Biochemist: A lone phenylalanine sits among acidic, polar and aliphatic side chains on a mostly helical patch of our target, a DEK C-terminal domain-containing protein from Trichonephila. The binder is a nanobody, numbered sequentially along its chain.

Target sequence: MYKNALKEDLIRVVEDLDGTVESTDTIAKLKTKIEKSSTFESDPDFVKTLIQNCIDERVSRNEREATLEKQKVELA

Starting nanobody: QVQLVESGGGLAQAGGSLRLSCAASGRTDSIKIMAWFRQPPGKEREFVAAGLWRRSSTYYADSVKGRFTISRDNAKNTVYLQMNSLKPEDTAVYYCAAKDRLSLPKEDTVDYWGQGTQVTVSS

Predicted structure:
Amino acid sequence: MYKNALKEDLIRVVEDLDGTVESTDTIAKLKTKIEKSSTFESDPDFVKTLIQNCIDERVSRNEREATLEKQKVELA
Amino acid sequence: QVQLVESGGGLAQAGGSLRLSCAASGRTDSIKIMAWFRQPPGKEREFVAAGLWRRSSTYYADSVKGRFTISRDNAKNTVYLQMNSLKPEDTAVYYCAAKDRLSLPKEDTVDYWGQGTQVTVSS
């Protein structure tokens, strides 16, 4: 379920599930918050989808930022 | 209760664009997911796109990925569907949908439906 997830992805998933993220939360604590959510109890497949979507959006955002930085360098 | 009103449907040519809007009113504080479905002529209603009501996460059917974009204006309680690179296969009645629970956006889990808006794409 968490393959290729970074801490920032887990933070976003907890927030998407309307959970609270503390600055001191570890990866293990974030996973516990996800797995104890009412959404995970009622629809664990949706939670798997949320996790994968957060990963995919991060990768896509990083690709766009890399492209824009390349374009900025080329125009300088 | 929640009322959903779609607008922006109409006629487009293949390769063109349309932007649908869905204004939500009533007791919208319970909404968790806003979604778009469509019903092509003679076919079952199918999922198009969804977004979390107060979060940025979005989901798309494979057939529309890269062409359609769901977005939201929190101040207006309005959800948009930007449809680019339209194809004749996109011809359908488009329905706005709202869900009170965080679950997969399936037709039988939708809590509120709009009336639908016709989108027709000619070749």

Structural biologist: Every structure and outcome here comes from prediction, and none has been confirmed by experiment.

Biochemist: The first trial swaps the nanobody's serine 103 to leucine, in CDR3. What does the serine touch?

Structural biologist: That is unclear, because the starting design has no reliable placement on the target. The swap is predicted to impair binding, and the variant is no easier to place.

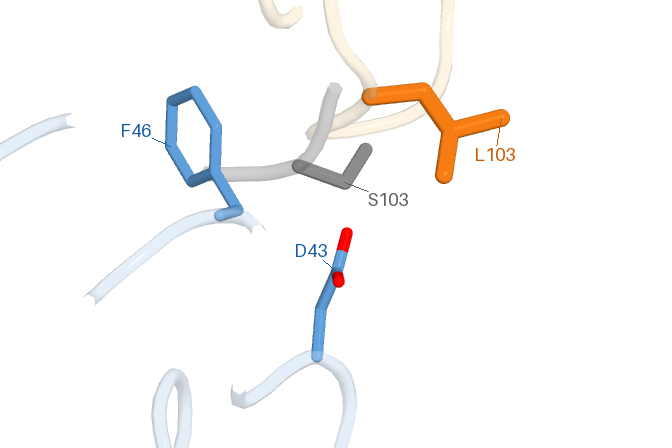
Serine 103 to leucine near target Asp43 and Phe46, with the old side chain gray, the new one orange and target residues blue. The close-ups each come from a single predicted structure, whose polar contacts are dashed; the description keeps to bonds found in a majority of the models.

Biochemist: What about leucine 52 to tyrosine, in CDR2, with leucine 102 to histidine, in CDR3?

Structural biologist: Neither leucine has known partners yet. Predicted binding is weaker, and without a trustworthy pose I can't say which ring is responsible.

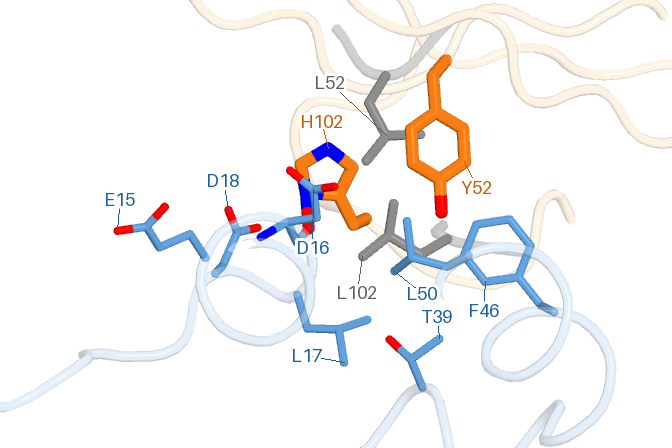
Leucine 52 to tyrosine and leucine 102 to histidine, with target Asp16, Leu17, Phe46 and Leu50.

Biochemist: And serine 56 to glycine, in CDR2?

Structural biologist: This serine's contacts are also unknown. Computed binding stays about level without its side chain, and the pose remains uncertain.

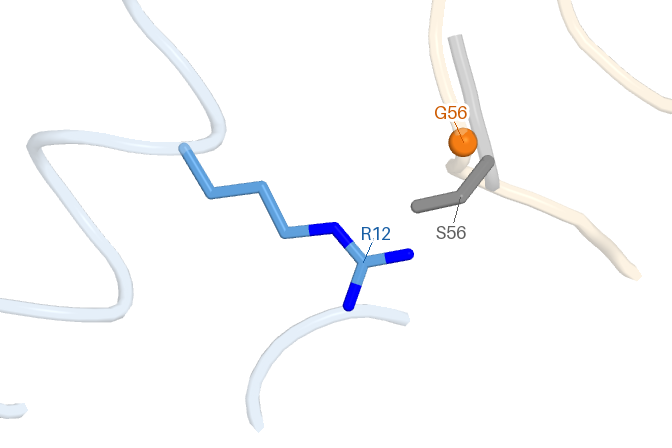
Serine 56 to glycine, with target Arg12.

Biochemist: Arginine 101 to tyrosine removes a charge from CDR3.

Structural biologist: I can't assign the arginine a partner. Predicted binding hardly moves, and the variant finds no definite position either.

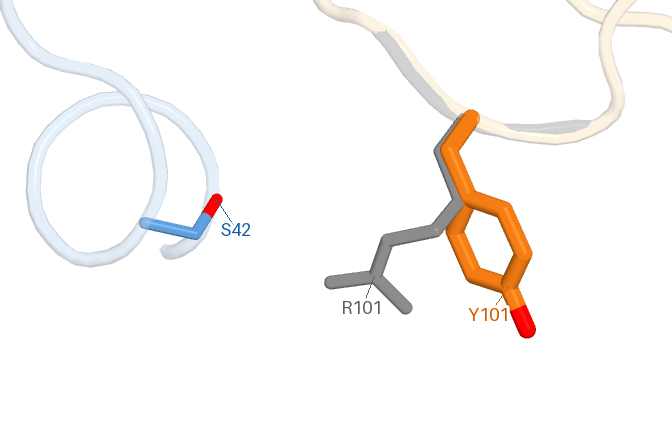
Arginine 101 to tyrosine, with target Ser42.

Biochemist: Suppose CDR2 gets greasier, with serine 56 to isoleucine and threonine 58 to valine?

Structural biologist: Neither hydroxyl has an established contact. Computed binding is essentially unchanged, and the docking is still unresolved.

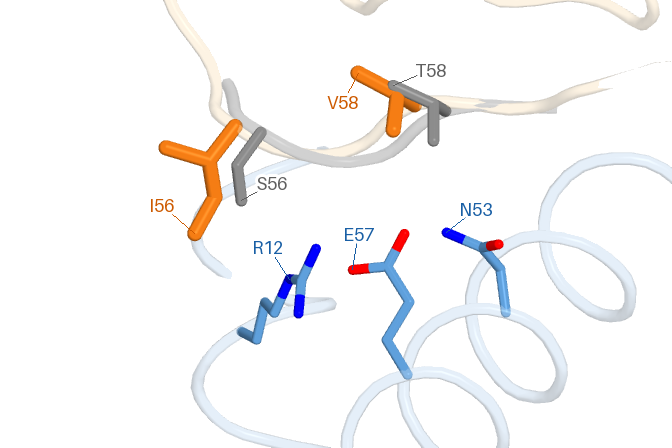
Serine 56 to isoleucine and threonine 58 to valine, with target Arg12, Asn53 and Glu57.

Biochemist: How about leucine 52 to methionine with leucine 102 to proline?

Structural biologist: The leucines' surroundings remain undefined. This variant is predicted to bind more weakly, with no dependable contacts to explain why. The starting sequence is still the best design so far.

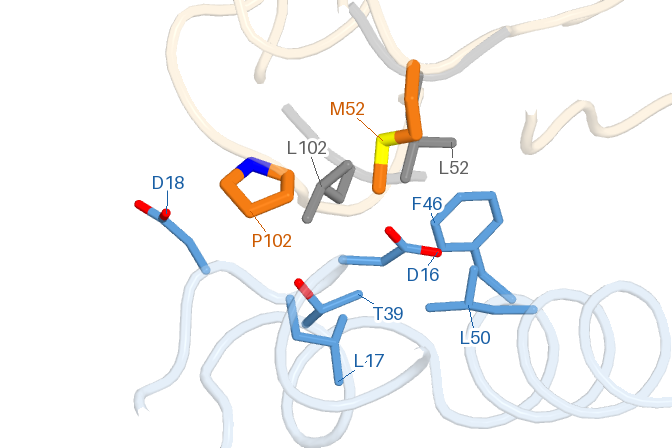
Leucine 52 to methionine and leucine 102 to proline, with target Asp16, Leu17, Phe46 and Leu50.

Biochemist: Next is leucine 104 to serine, in CDR3.

Structural biologist: That leucine has no assignable partner either. The swap is predicted to improve binding, and a credible pose appears. Ser104 hydrogen-bonds to the target's loop residue Asp43 through both backbone and side chain. A small hydroxyl probably suits that carboxylate better than a bulky hydrocarbon does. This becomes the best design so far.

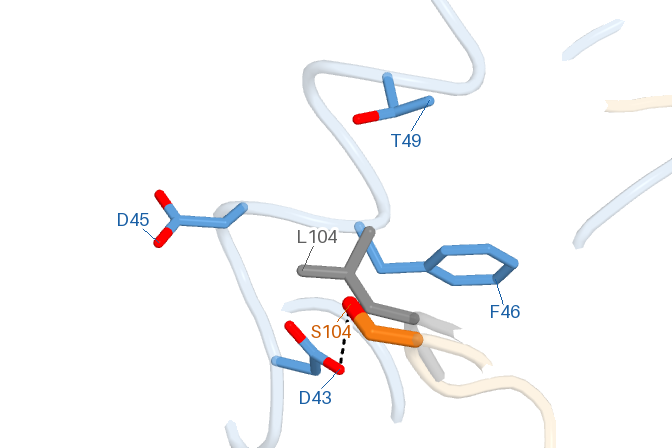
Leucine 104 to serine, with target Asp43, Asp45, Phe46 and Thr49.

Biochemist: On that background, what does lysine 32 to arginine do in CDR1?

Structural biologist: The lysine forms a salt bridge with the target's Asp18. Predicted binding is about the same. Arginine keeps the bridge, so either positive charge seems to serve, while the nanobody's Ser103 loses its packing against target Asp43. The swap isn't kept.

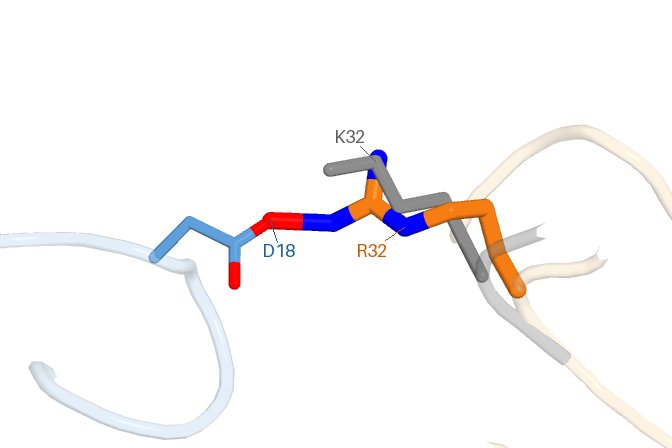
Lysine 32 to arginine, with target Asp18.

Biochemist: And leucine 102 to phenylalanine?

Structural biologist: The leucine rests against the target's Leu17. Computed binding goes down, and the pose becomes unreliable. Both residues are hydrophobic, so I suspect shape: a broad, rigid ring may not fit where a branched chain does.

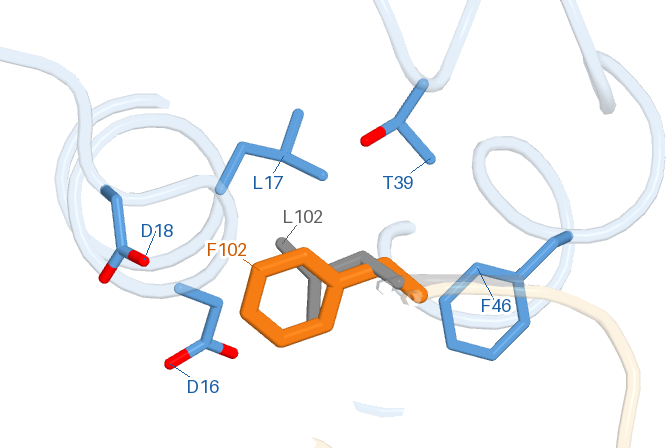
Leucine 102 to phenylalanine, with target Leu17, Thr39 and Phe46.

Biochemist: What about leucine 102 to histidine with serine 103 to valine?

Structural biologist: The leucine meets target Leu17, and the serine lies against target Asp43. Predicted binding is weaker, with no clear placement. Histidine may spoil a hydrophobic contact, or valine may sit poorly beside a carboxylate, but this trial can't separate them.

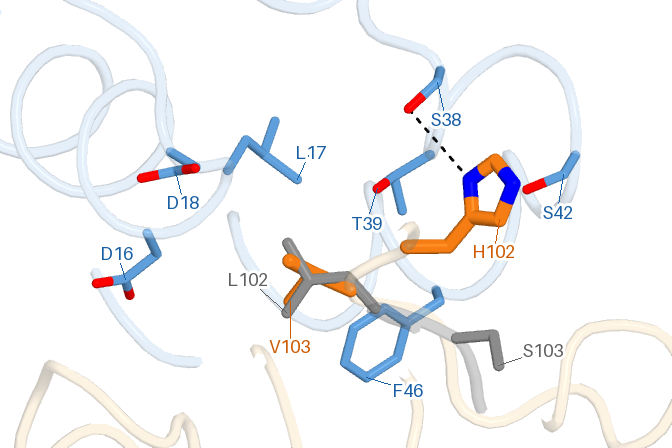
Leucine 102 to histidine and serine 103 to valine, with target Leu17, Thr39, Ser42 and Phe46.

Biochemist: Now lysine 32 to arginine comes with tyrosine 59 to serine, in CDR2.

Structural biologist: The lysine pairs with target Asp18, and the tyrosine spreads over target Phe46, Thr49, Leu50 and Asn53. Computed binding goes up. Arg32 holds the salt bridge, while Ser59 only grazes Asn53. Since arginine alone made little difference, the serine probably accounts for the gain. Lost packing doesn't explain it, though the ring may have crowded the helix. Both swaps enter the best design so far.

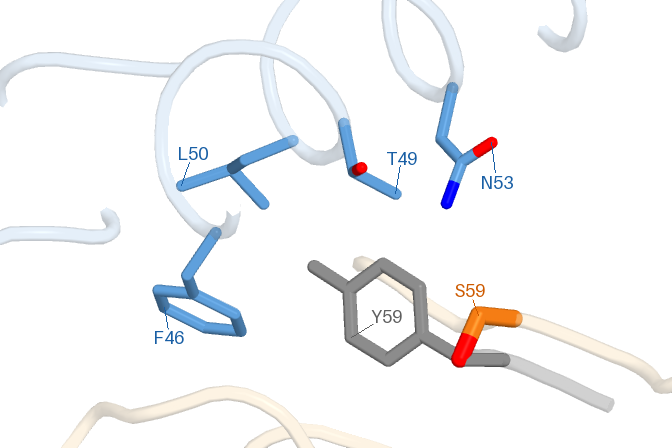
Tyrosine 59 to serine, with target Phe46, Thr49, Leu50 and Asn53.

Biochemist: Then serine 104 to valine?

Structural biologist: The serine has its backbone and side-chain hydrogen bonds to target Asp43. The variant is predicted to bind more weakly. Valine keeps the backbone bond and adds contact with target Phe46, but that apparently doesn't repay the loss of the hydroxyl.

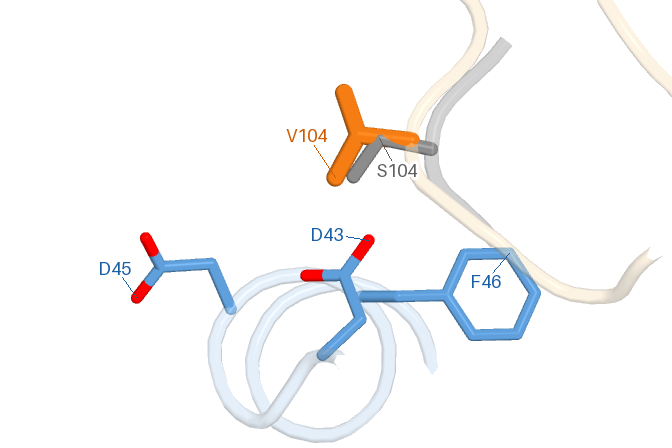
Serine 104 to valine, with target Asp43, Asp45 and Phe46.

Biochemist: What happens with serine 57 to asparagine, in CDR2, plus serine 103 to leucine?

Structural biologist: Ser57 hydrogen-bonds to the target's Arg12 and Asp16, and Ser103 brushes its Asp43 and Phe46. Predicted binding is far weaker, and the pose is no longer dependable. Leucine at 103 was unfavorable earlier, which makes it a suspect, but this pair alone can't settle the matter.

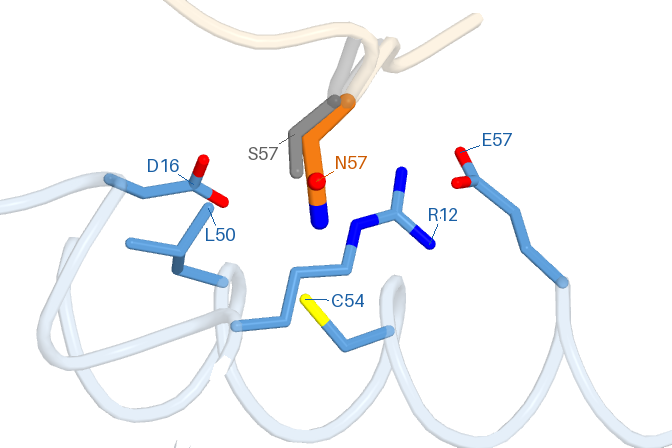
Serine 57 to asparagine, laid onto the earlier design's pose, with target Arg12, Asp16, Leu50 and Cys54.

Biochemist: And isoleucine 33 to valine, in CDR1, with serine 103 to leucine?

Structural biologist: The isoleucine leans on target Phe46, while the serine skims that ring and target Asp43. Computed binding goes down sharply, leaving no convincing pose. Valine could loosen the packing and leucine could crowd it; their shares are unknown.

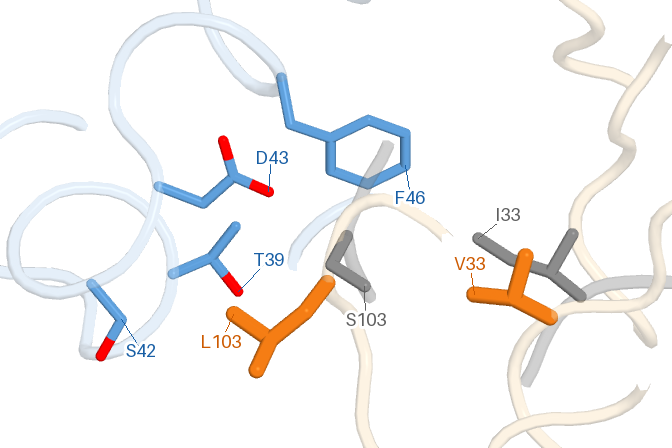
Isoleucine 33 to valine and serine 103 to leucine, with target Thr39, Ser42, Asp43 and Phe46.

Biochemist: What does serine 57 to asparagine do by itself?

Structural biologist: The serine again starts out bonded to target Arg12 and Asp16. The swap is predicted to improve binding greatly. Asn57 hydrogen-bonds to the target's Asp16, Asn53 and Leu50 backbone, and nestles against Asp16 and Leu50. The nanobody's Leu52 also gains contact with Leu50, and its Ser59 now bonds to Asn53. An amide can both donate and accept hydrogen bonds, and its longer reach probably lets it span the two helices. That points to Leu103 as the problem in the earlier pairing. Asn57 joins the best design so far.

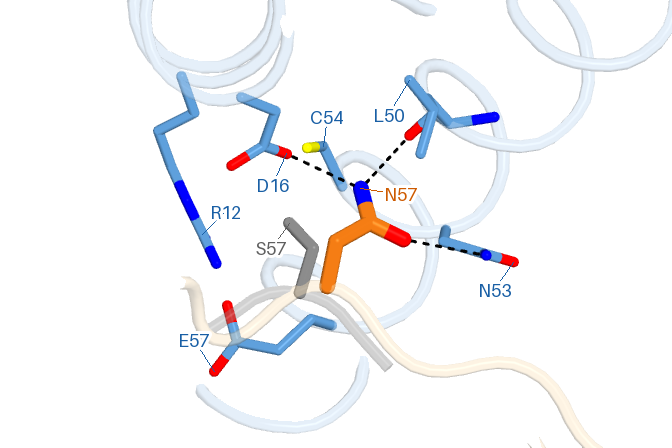
Serine 57 to asparagine, with target Arg12, Asp16, Leu50 and Asn53.

Biochemist: Next come serine 59 to aspartate and leucine 102 to tyrosine.

Structural biologist: The serine bonds to target Asn53, and the leucine now touches both Leu17 and Phe46 of the target. The pair is predicted to bind much more weakly and can't be placed reliably. Tyrosine may share phenylalanine's apparent shape problem, and aspartate brings negative charge to an already acidic site. Either could contribute.

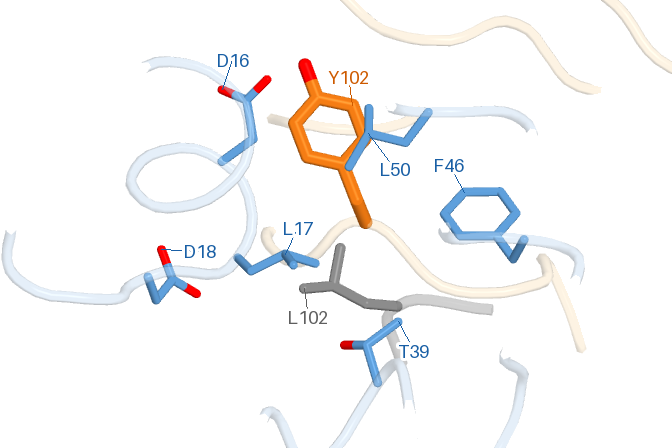
Leucine 102 to tyrosine, with target Leu17, Thr39, Phe46 and Leu50.

Biochemist: What about proline 105 to arginine, in CDR3?

Structural biologist: The proline makes only glancing contact with target Phe46. Predicted binding is far weaker, and the pose turns uncertain. So faint a contact doesn't explain that. Proline may hold the loop in shape for Ser104, or arginine may simply be too large.

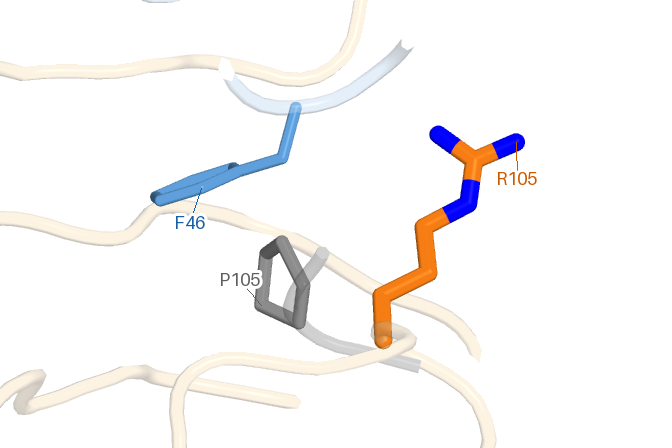
Proline 105 to arginine, laid onto the earlier design's pose, with target Phe46.

Biochemist: And asparagine 57 to glycine?

Structural biologist: The asparagine links the target's Asp16, Leu50 and Asn53. Computed binding goes down steeply. Glycine offers only a backbone hydrogen bond to Asp16, and the nanobody loses the contacts of Leu52 with Leu50 and Ser59 with Asn53. Its Arg55 gains packing and a salt bridge with target Asp18, and its Ser56 a backbone bond to Asp16, but these don't compensate. The amide seems to organize its neighbors too.

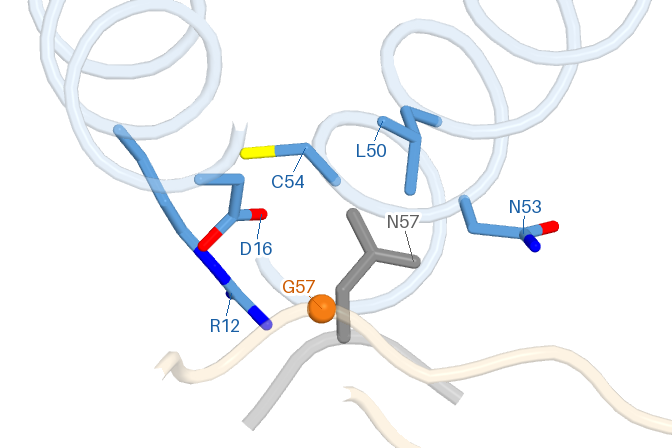
Asparagine 57 to glycine, with target Arg12, Asp16, Leu50 and Asn53.

Biochemist: What if serine 104 to leucine restores the original residue?

Structural biologist: The serine is still holding target Asp43 by backbone and side chain. The reversal is predicted to impair binding severely, and the well-defined pose disappears. Like valine, leucine lacks the hydroxyl, and its greater bulk may also disrupt the backbone bond.

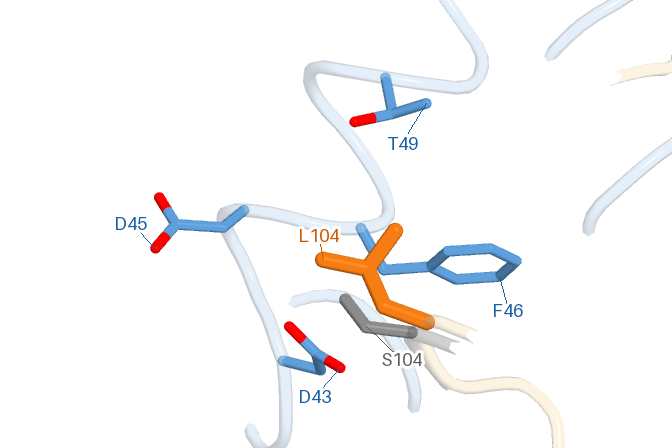
Serine 104 to leucine, laid onto the earlier design's pose, with target Asp43, Asp45, Phe46 and Thr49.

Biochemist: Which design comes out best overall?

Structural biologist: The one carrying lysine 32 to arginine, serine 57 to asparagine, tyrosine 59 to serine and leucine 104 to serine. Its predicted binding is far stronger than the starting design's, and its interface is modelled with confidence.

Final nanobody: QVQLVESGGGLAQAGGSLRLSCAASGRTDSIRIMAWFRQPPGKEREFVAAGLWRRSNTSYADSVKGRFTISRDNAKNTVYLQMNSLKPEDTAVYYCAAKDRLSSPKEDTVDYWGQGTQVTVSS

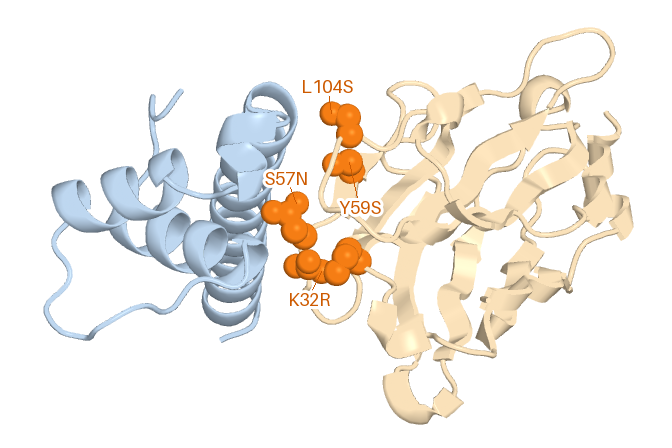
The whole final complex, with the target pale blue, the nanobody pale orange and side chains that differ from the start as orange spheres.

Biochemist: So what does this target want from a binder?

Structural biologist: The predictions favor precise polar contacts around a modest hydrophobic center. The clearest preferences are asparagine at 57, reaching the target's Asp16, Leu50 and Asn53, and serine at 104, holding its Asp43. Serine looks preferable to tyrosine at 59, beside target Asn53, and either lysine or arginine at 32 pairs with target Asp18.

The nanobody's Ile33, Leu52 and Leu102 supply aliphatic packing against the target's Phe46, Leu50 and Leu17. Its Arg55, Ser56 and Thr58 add hydrogen bonds to target Glu15, Arg12 and Asn53 respectively, though their individual worth is unestablished.

The predictions favor keeping Ser103 and Pro105, and avoiding rings at 102, leucine at 103, hydrophobic side chains at 104 and glycine at 57.